# Nanobody variants against an AsnC-like helix-turn-helix protein

Target, an AsnC-like helix-turn-helix protein from Thermomonosporaceae: MNAIAPSAVRPETGRAVRPETGREAALEALVRVRLVGGAEHEQFEKHLRAEATVVDAWRLAGDCDYEVRLSCRTLADLDIAVGELRSAGGHTSTTLVLHRVNLDEQ

Starting nanobody (VHH): EVQLVESGGGLVKPGGSLRLSCAASGRTDSILFMAWFRQAPGKEREFVSAIRRRGFTFYADSVKGRFTISRDNAKNSLYLQMNSLRAEDTAVYYCAALEEPAFVKYPEEYDVWGQGTLVTVSS

Predicted structure:
């Protein structure tokens, strides 16, 4: 999603309910992106660097060009962040992370 | 916890320059982005510029080419060099820090703010 003018309010609908006692755990998604429509790698990577919702990214060989790990507070925010990747790059395929596996656990 | 203190504001004529500073203290190793916002009288706080922990910078279109954001990691300080100042740049300028993944250009995403420093551009 190309950013709408700063006066556009970030949607509040669909926001996860926060516990009063603390911060809700972030929602994470893995987004595979295939650049289309003449989208250029340099410009797409510049987009990735400009947004804190992007917490990791990998350039891939094969049918997709990037995998991007997003972190957001709500599903509404995640939907916005995926939309921005689609607008910047092209085709996206999104998988929600249910939890990370802690490899240091006993 | 992180604390931010701005300085360097003042009165300047159109076409002039100012350099703003923001000193960060406390637990600064968790900061993902630092940013400048500004708020003109009667307007909402708007994005000016941000810098990633590792130096990537970006700017609002209205200031691109005239303002330069930088940081000194040894001093835990953020700077905004403002050149070719115009009347519409008059505002209170705020330093902000983002400690968690969020949308960088939106002020409601930030929990850590300085108190602000006034910049007045007037003939």
């Amino acid at each position: 999603m190309n950013a709408i003018a700063p006066s556009a309010v970030r949607p509040e609908t669909g926001r996860a309910v926060r516990p009063e006692t603390g911060r809700e755990a972030a929602l994470e998604a893995l987004v595979r992106v295939r650049l289309v429509g003449g989208a250029e790698h340099e410009q797409f990577e510049k987009h990735l660097r400009a947004e804190a919702t992007v917490v990791d990214a990998w350039r891939l060989a094969g049918d997709c060009d990037y995998e991007v790990r997003l972190s957001c507070r709500t599903l509404a925010d995640l939907d916005i962040a995926v939309g921005e990747l689609r607008s910047a790059g092209g085709h996206t395929s999104t998988t929600l992370v249910l939890h990370r596996v802690n490899l240091d656990e006993q | 916890e992180v604390q931010l203190v701005e300085s360097g504001g003042g009165l300047v004529k159109p076409g002039g320059s100012l350099r703003l500073s923001c000193a960060a203290s406390g637990r600064t190793d968790s900061i993902l982005f630092m940013a400048w916002f500004r708020q003109a009288p009667g307007k909402e706080r708007e994005f000016v510029s941000a810098i990633r922990r590792r130096g990537f910078t970006f700017y609002a279109d209205s200031v691109k080419g005239r303002f330069t954001i930088s940081r000194d990691n040894a001093k835990n300080s953020l700077y905004l060099q403002m050149n070719s100042l115009r009347a519409e740049d008059t505002a209170v300028y705020y330093c902000a820090a983002l400690e968690e993944p969020a949308f960088v250009k939106y002020p409601e995403e930030y929990d850590v703010w300085g108190q602000g420093t006034l910049v007045t551009v007037s003939s």

The site centres on the target's Glu51–Val54 loop and the preceding helix, which carries Lys46, Arg49 and Ala50. Around it lie the strand residues Val55 and Ser71, a helix bearing Asp77, Ile80, Ala81 and Glu84, and the basic residues Arg18, Arg23 and Arg73.

Numbering is sequential along each chain and follows no antibody scheme. All mutations are in the binder, and each variant is built on and compared with the current lead. Structures and binding changes alike are computed predictions, not measurements.

## CDR2 and CDR3 around the target's central loop

F58Q, in CDR2, has a large positive predicted effect. The starting Phe58 rests against target Ala50, while Gln58 keeps that contact and adds a hydrogen bond to the alanine's backbone. Backbone groups at a helix end often lack partners, which may make an amide useful here, although the pose also shifts. This variant becomes the current lead.

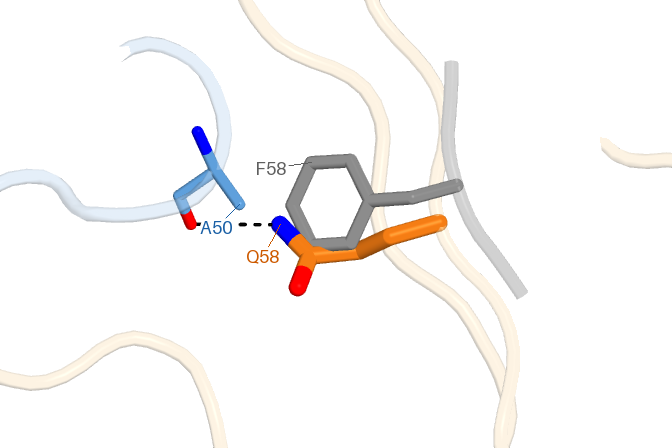
F58Q beside target Ala50, with the old side chain in gray, the new one in orange and the target in blue. Each close-up shows one of several predicted models, with close polar atoms joined by dashes; the description keeps to bonds found in a majority of the models.

For R52E/A102R, spanning CDR2 and CDR3, the predicted effect is strongly negative. In the lead, binder Arg52 hydrogen-bonds to the backbone of target Arg49, and binder Ala102 pairs backbone to backbone with target Thr53. The variant cannot be placed reliably. Glutamate cannot replace arginine as a donor, and Arg102 may crowd the interface, but their contributions are not separable.

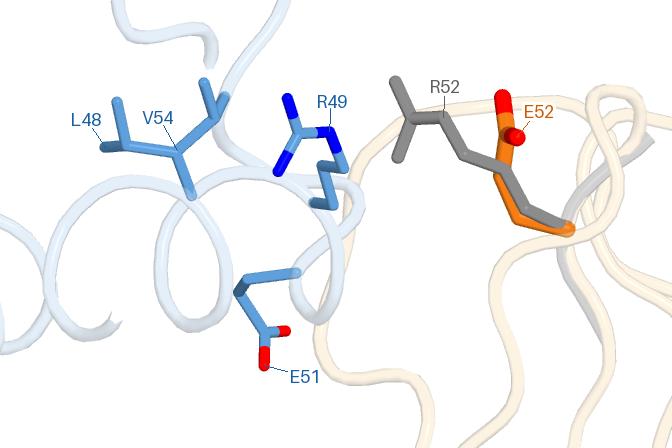
R52E laid onto the earlier pose, near target Leu48, Arg49, Glu51 and Val54.

The CDR3 mutation V104F gives a large negative predicted effect. Binder Val104 lies against target Glu51 and Ala52 and bonds to Glu51 through its own backbone. With phenylalanine, no dependable binding arrangement emerges, suggesting that this close approach leaves too little room for a ring.

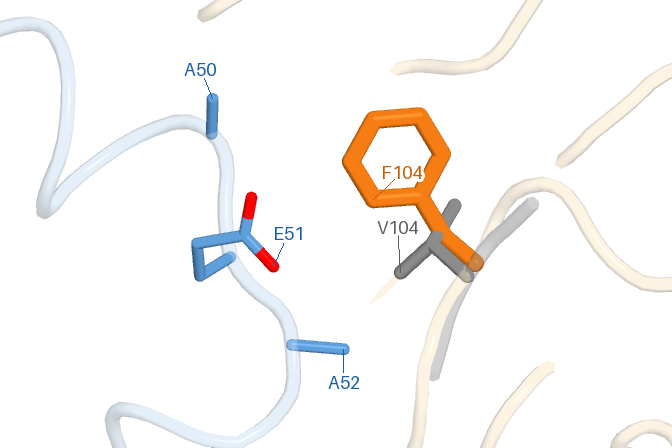
V104F beside target Ala50, Glu51 and Ala52.

With E109S, further along CDR3, the predicted effect is about neutral. The lead's Glu109 forms a salt bridge with target Arg15 (Arg10 in the starting design) but also sits near the like-charged target Asp77. Ser109 has no persistent contact, the pose moves, and binder Ala102 loses its bond to target Thr53. Relief of repulsion may offset these losses. The lead is unchanged.

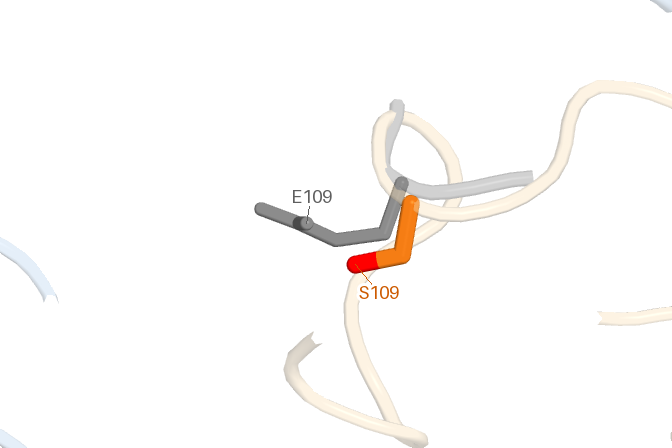
E109S, with the old binder laid onto the new pose and no target residue close enough to draw.

F56Q, in CDR2, produces a strongly negative predicted effect. Binder Phe56 spans target Lys46, Arg49 and Ala50, whereas glutamine reaches only Arg49. Binder Gln58 also stops packing against Ala50, and a new bond from binder Arg52 to the target's Glu51 backbone does not compensate. The methyl group and aliphatic stems on this helix probably suit a broad nonpolar partner.

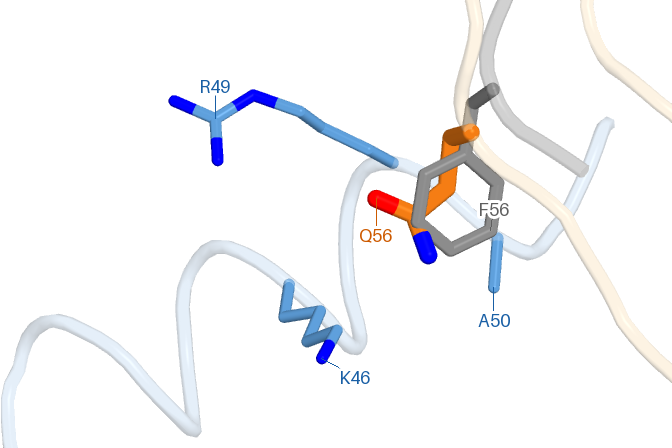
F56Q against target Lys46, Arg49 and Ala50.

Q58V/L98Y alters CDR2 and CDR3 together, and its predicted effect is large and negative. The lead's Gln58 bonds to target Ala50, while its Leu98 only grazes target Ala52. The variant has no trustworthy pose. Valine cannot make the side-chain hydrogen bond and tyrosine adds bulk, so either could be responsible.

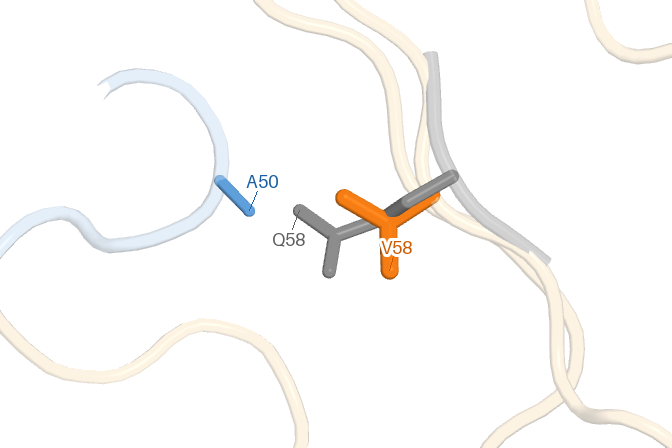
Q58V laid onto the earlier pose, beside target Ala50.

The CDR3 pair V104P/E109S has a strongly negative predicted effect. Its placement is uncertain, so the contacts of binder Val104 with target Glu51 and Ala52, and of binder Glu109 with target Arg15, have no clear counterparts. Because E109S alone is neutral on this lead, proline is the likelier cause: it restricts the loop and lacks the backbone NH that probably bonds to Glu51.

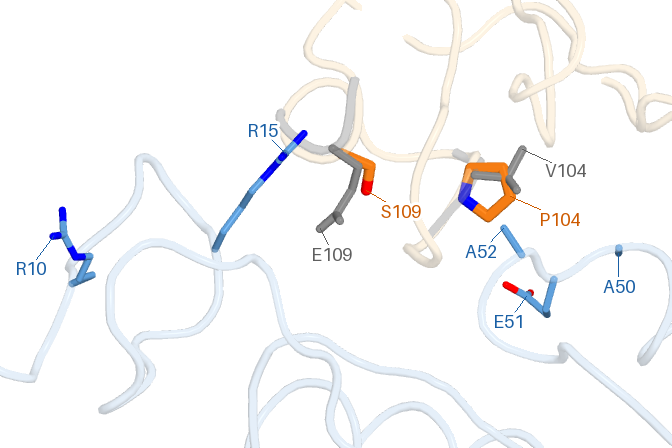
V104P/E109S with target Arg10, Arg15, Ala50, Glu51 and Ala52.

## The edge of CDR2 and the target's Asp77 helix

For R54G, in CDR2, the predicted effect is positive. Neither arginine nor glycine touches the target consistently, and binder Glu109 loses its salt bridge to target Arg15, so the contacts do not explain the gain. Glycine may ease the loop's conformation. R54G joins F58Q in the current lead.

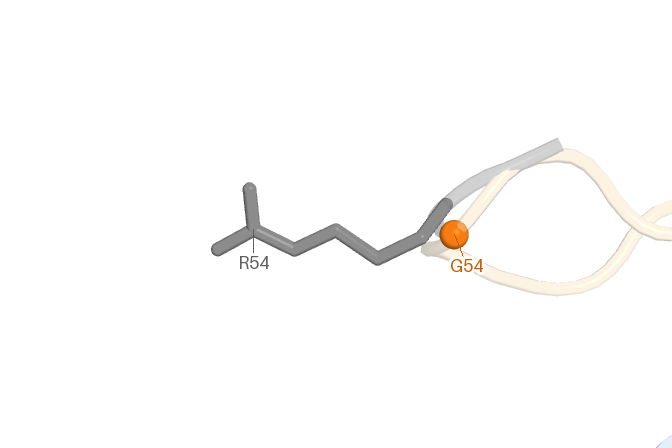
R54G, with the old binder laid onto the new pose and no target residue close enough to draw.

F103L/E109S, both in CDR3, yields a positive predicted effect. Binder Leu103 retains the phenylalanine's contacts with target Thr53, Asp77 and Ile80 but not Ala81. Binder Ser109 removes a negative charge near Asp77 and bonds through its backbone to target Arg73. The pose shifts, and binder Ala102 loses its bond to Thr53. Leucine may fit better, or Glu109 may have become a liability without its salt bridge. Neither mutation is isolated on this lead, and both are carried forward.

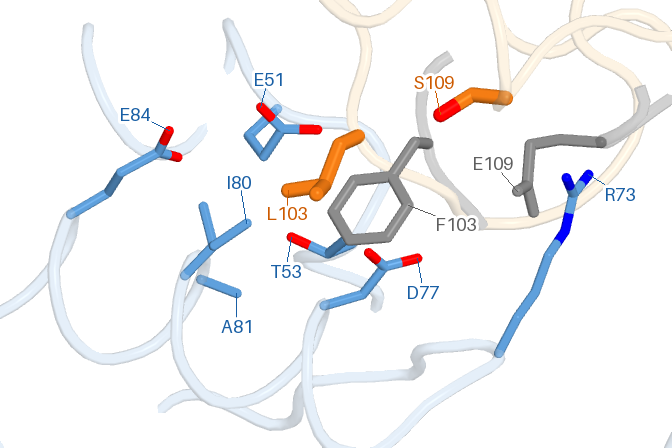
F103L/E109S among target Thr53, Arg73, Asp77, Ile80 and Ala81.

## CDR1 and the CDR3 contacts near target Arg23 and Arg73

F33Y/A102D combines CDR1 and CDR3 mutations, with a large negative predicted effect. The lead's Phe33 covers target Ala50, Glu51 and Ala52, and its Ala102 lightly brushes target Glu51, Ala52, Thr53 and Arg73. No reliable complex is predicted. Burying either a new hydroxyl or a carboxylate could be costly.

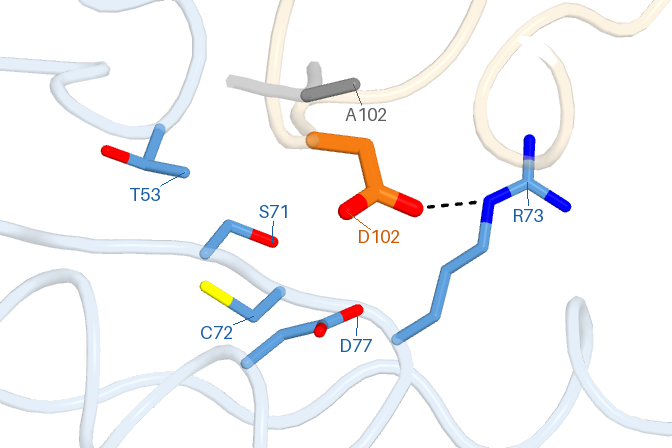
A102D near target Thr53, Ser71, Cys72, Arg73 and Asp77.

For F56Q/E100D, in CDR2 and CDR3, the predicted effect is strongly negative. Binder Gln56 touches target Arg49 and Ala50 but gives up Lys46. Binder Asp100 still lies against target Arg23, yet lacks the salt bridge made by the longer glutamate. Binder Leu103 gains contact with target Ala81. Since F56Q alone is very unfavorable on an earlier lead, the cost of E100D remains uncertain.

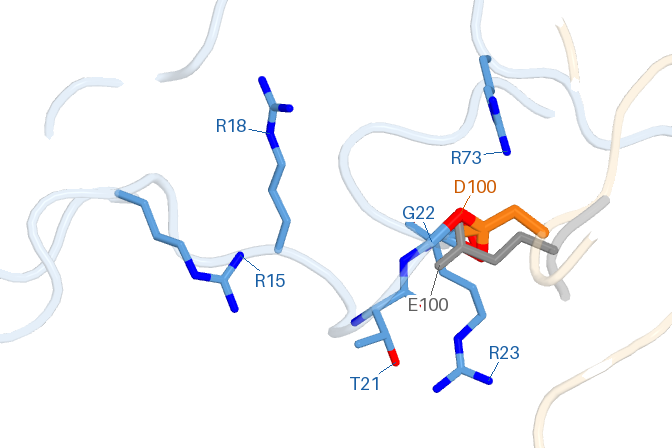
E100D near target Arg15, Arg18, Arg23 and Arg73.

A102D on its own has a large negative predicted effect. In place of alanine's light contacts, binder Asp102 forms a salt bridge with target Arg73 but also approaches target Asp77. Repulsion and the cost of stripping water from a carboxylate plausibly outweigh the new pairing. This mutation could account for the F33Y/A102D result, leaving the effect of F33Y unknown.

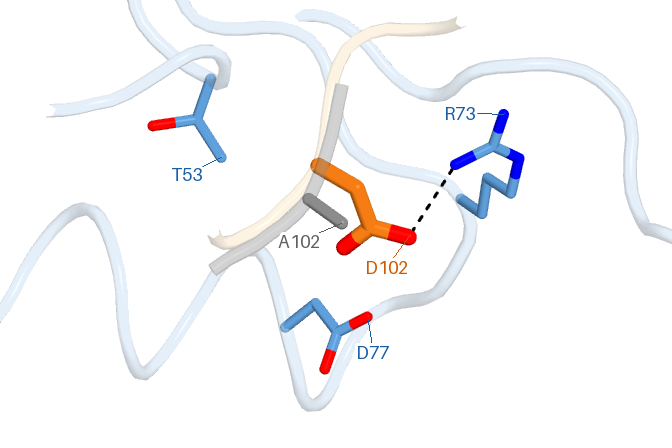
A102D with target Thr53, Arg73 and Asp77.

## CDR2 and the flanks of CDR3

R52W/D111E, in CDR2 and CDR3, gives a strongly negative predicted effect. The lead's Arg52 both lies against target Arg49 and bonds to its backbone, while its Asp111 has no lasting target contact. The variant finds no convincing pose. Exchanging a flexible donor for a rigid indole is the more obvious explanation, though D111E may contribute.

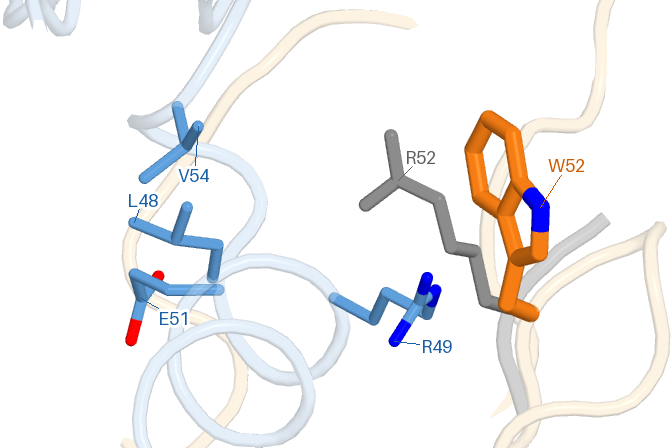
R52W laid onto the earlier pose, near target Leu48, Arg49, Glu51 and Val54.

With L98V/D111S, at the two ends of CDR3, the predicted effect is large and negative. Binder Leu98 only skims target Ala52 and Arg73, valine makes no stable contact, and neither residue at binder position 111 engages the target. Binder Ala102 even regains its bond to target Thr53, and binder Leu103 reaches target Ala81. The contacts do not explain the decline, which may reflect poorer support for the loop.

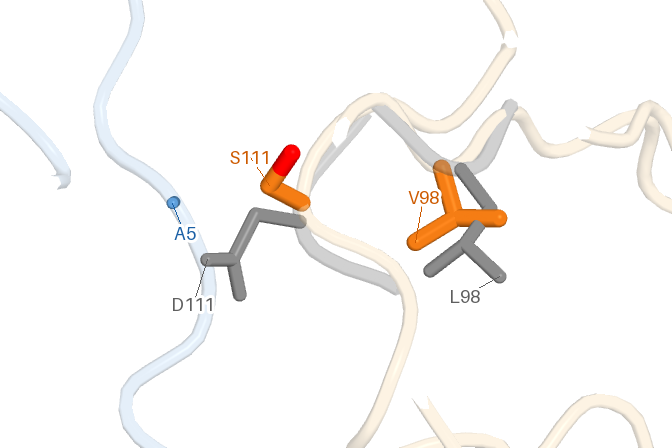
L98V/D111S, with the old binder laid onto the new pose and target Ala5 drawn.

Q58R, in CDR2, has a negative predicted effect. Binder Arg58 keeps glutamine's packing and hydrogen bond at target Ala50 and adds salt bridges to target Glu51 and Glu84, while binder Leu103 picks up target Ala81. These gains leave the outcome unexplained. Exposed salt bridges may fail to repay the cost of desolvating and ordering a long side chain.

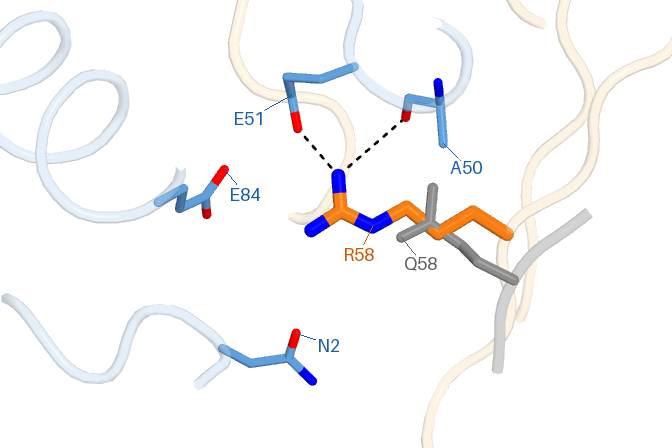
Q58R with target Asn2, Ala50, Glu51 and Glu84.

## Packing along the target's Lys46–Thr53 segment

The CDR1 mutation F33V carries a strongly negative predicted effect. Where binder Phe33 covers target Ala50 through Ala52, valine scarcely reaches Ala52. Binder Phe56 also loses target Lys46 and Ala50, although binder Arg52 gains bonds to the backbones of target Glu51 and Val54. The ring at position 33 appears both to cover the loop and to help seat CDR2.

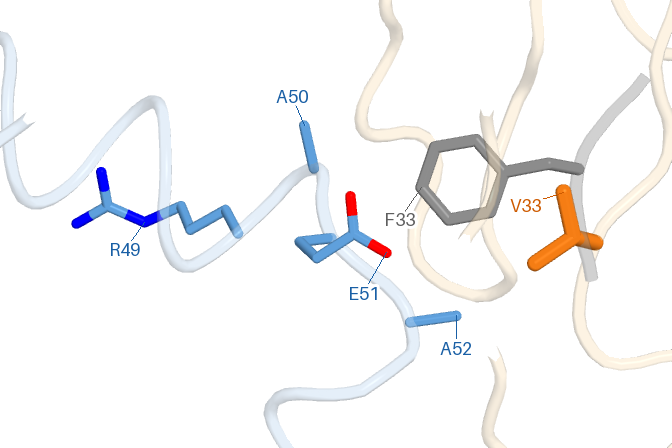
F33V beside target Arg49, Ala50, Glu51 and Ala52.

For F56L, in CDR2, the predicted effect is large and negative. Leucine keeps the contacts with target Arg49 and Ala50 but misses Lys46, and binder Glu100 stops packing against target Arg23. Glutamine at position 56 also misses Lys46, suggesting that the ring's reach matters and hydrophobicity alone is insufficient.

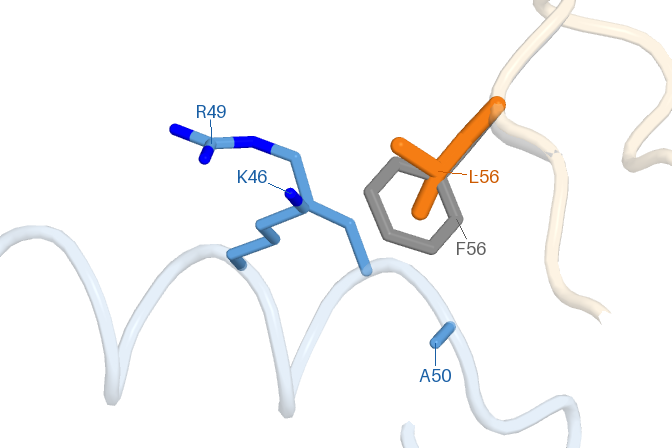
F56L, with the old binder laid onto the new pose, against target Lys46, Arg49 and Ala50.

A102Y, in CDR3, shows a strongly negative predicted effect. Tyrosine trades alanine's light touch on the central loop for packing against target Arg18 and Arg73, and the pose changes. Binder Glu100 gains a salt bridge to Arg73, and binder Glu108 and Asp111 meet target Ala16 and Arg18, respectively. However, Glu100 no longer packs against target Arg23, and binder Ser109 loses its bond to Arg73. Together with the aspartate and arginine variants, this suggests that position 102 suits a small residue.

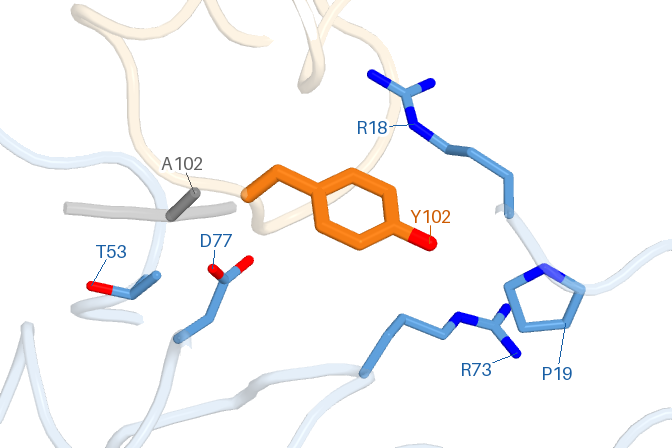
A102Y among target Arg18, Pro19, Thr53, Arg73 and Asp77.

## The interface as a whole

The best design carries R54G/F58Q/F103L/E109S. Its interface is confidently modelled, and the predicted effect relative to the start is large and positive.

Its sequence is: EVQLVESGGGLVKPGGSLRLSCAASGRTDSILFMAWFRQAPGKEREFVSAIRRGGFTQYADSVKGRFTISRDNAKNSLYLQMNSLRAEDTAVYYCAALEEPALVKYPESYDVWGQGTLVTVSS

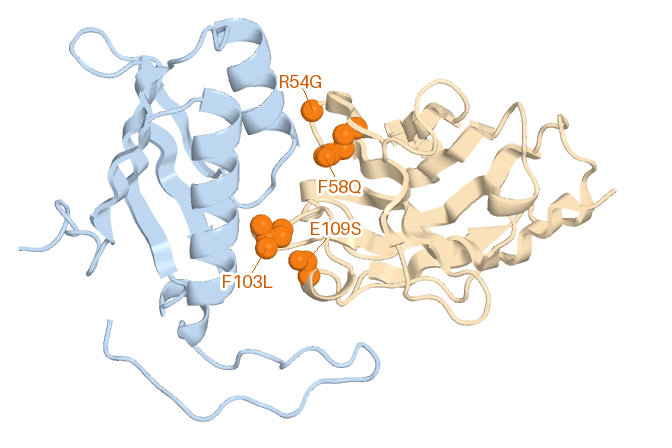
The final complex, with the target in pale blue, the binder in pale orange and side chains that differ from the start as orange spheres.

The predictions favor a binder that covers the target's Lys46–Ala52 stretch with phenylalanines at positions 33 and 56, and meets its backbone with hydrogen bonds from Arg52 and Gln58. Glycine is preferred to arginine at binder position 54. In CDR3, they favor a small Ala102 and a compact Val104 whose backbone can bond to target Glu51. Leu103, against target Thr53, Asp77 and Ile80, is favored jointly with an uncharged Ser109. Binder Glu100 pairs with target Arg23 and binder Pro101 rests on target Val55 and Ser71, though neither is varied alone.

The predictions disfavor shrinking either phenylalanine, placing charge or bulk at binder position 102, and introducing an aromatic ring or probably proline at 104. Binder Leu98 and Asp111 are best kept despite their scant contact. Extra salt bridges do not by themselves improve predicted binding at this site, where close packing and backbone hydrogen bonds appear to count for more.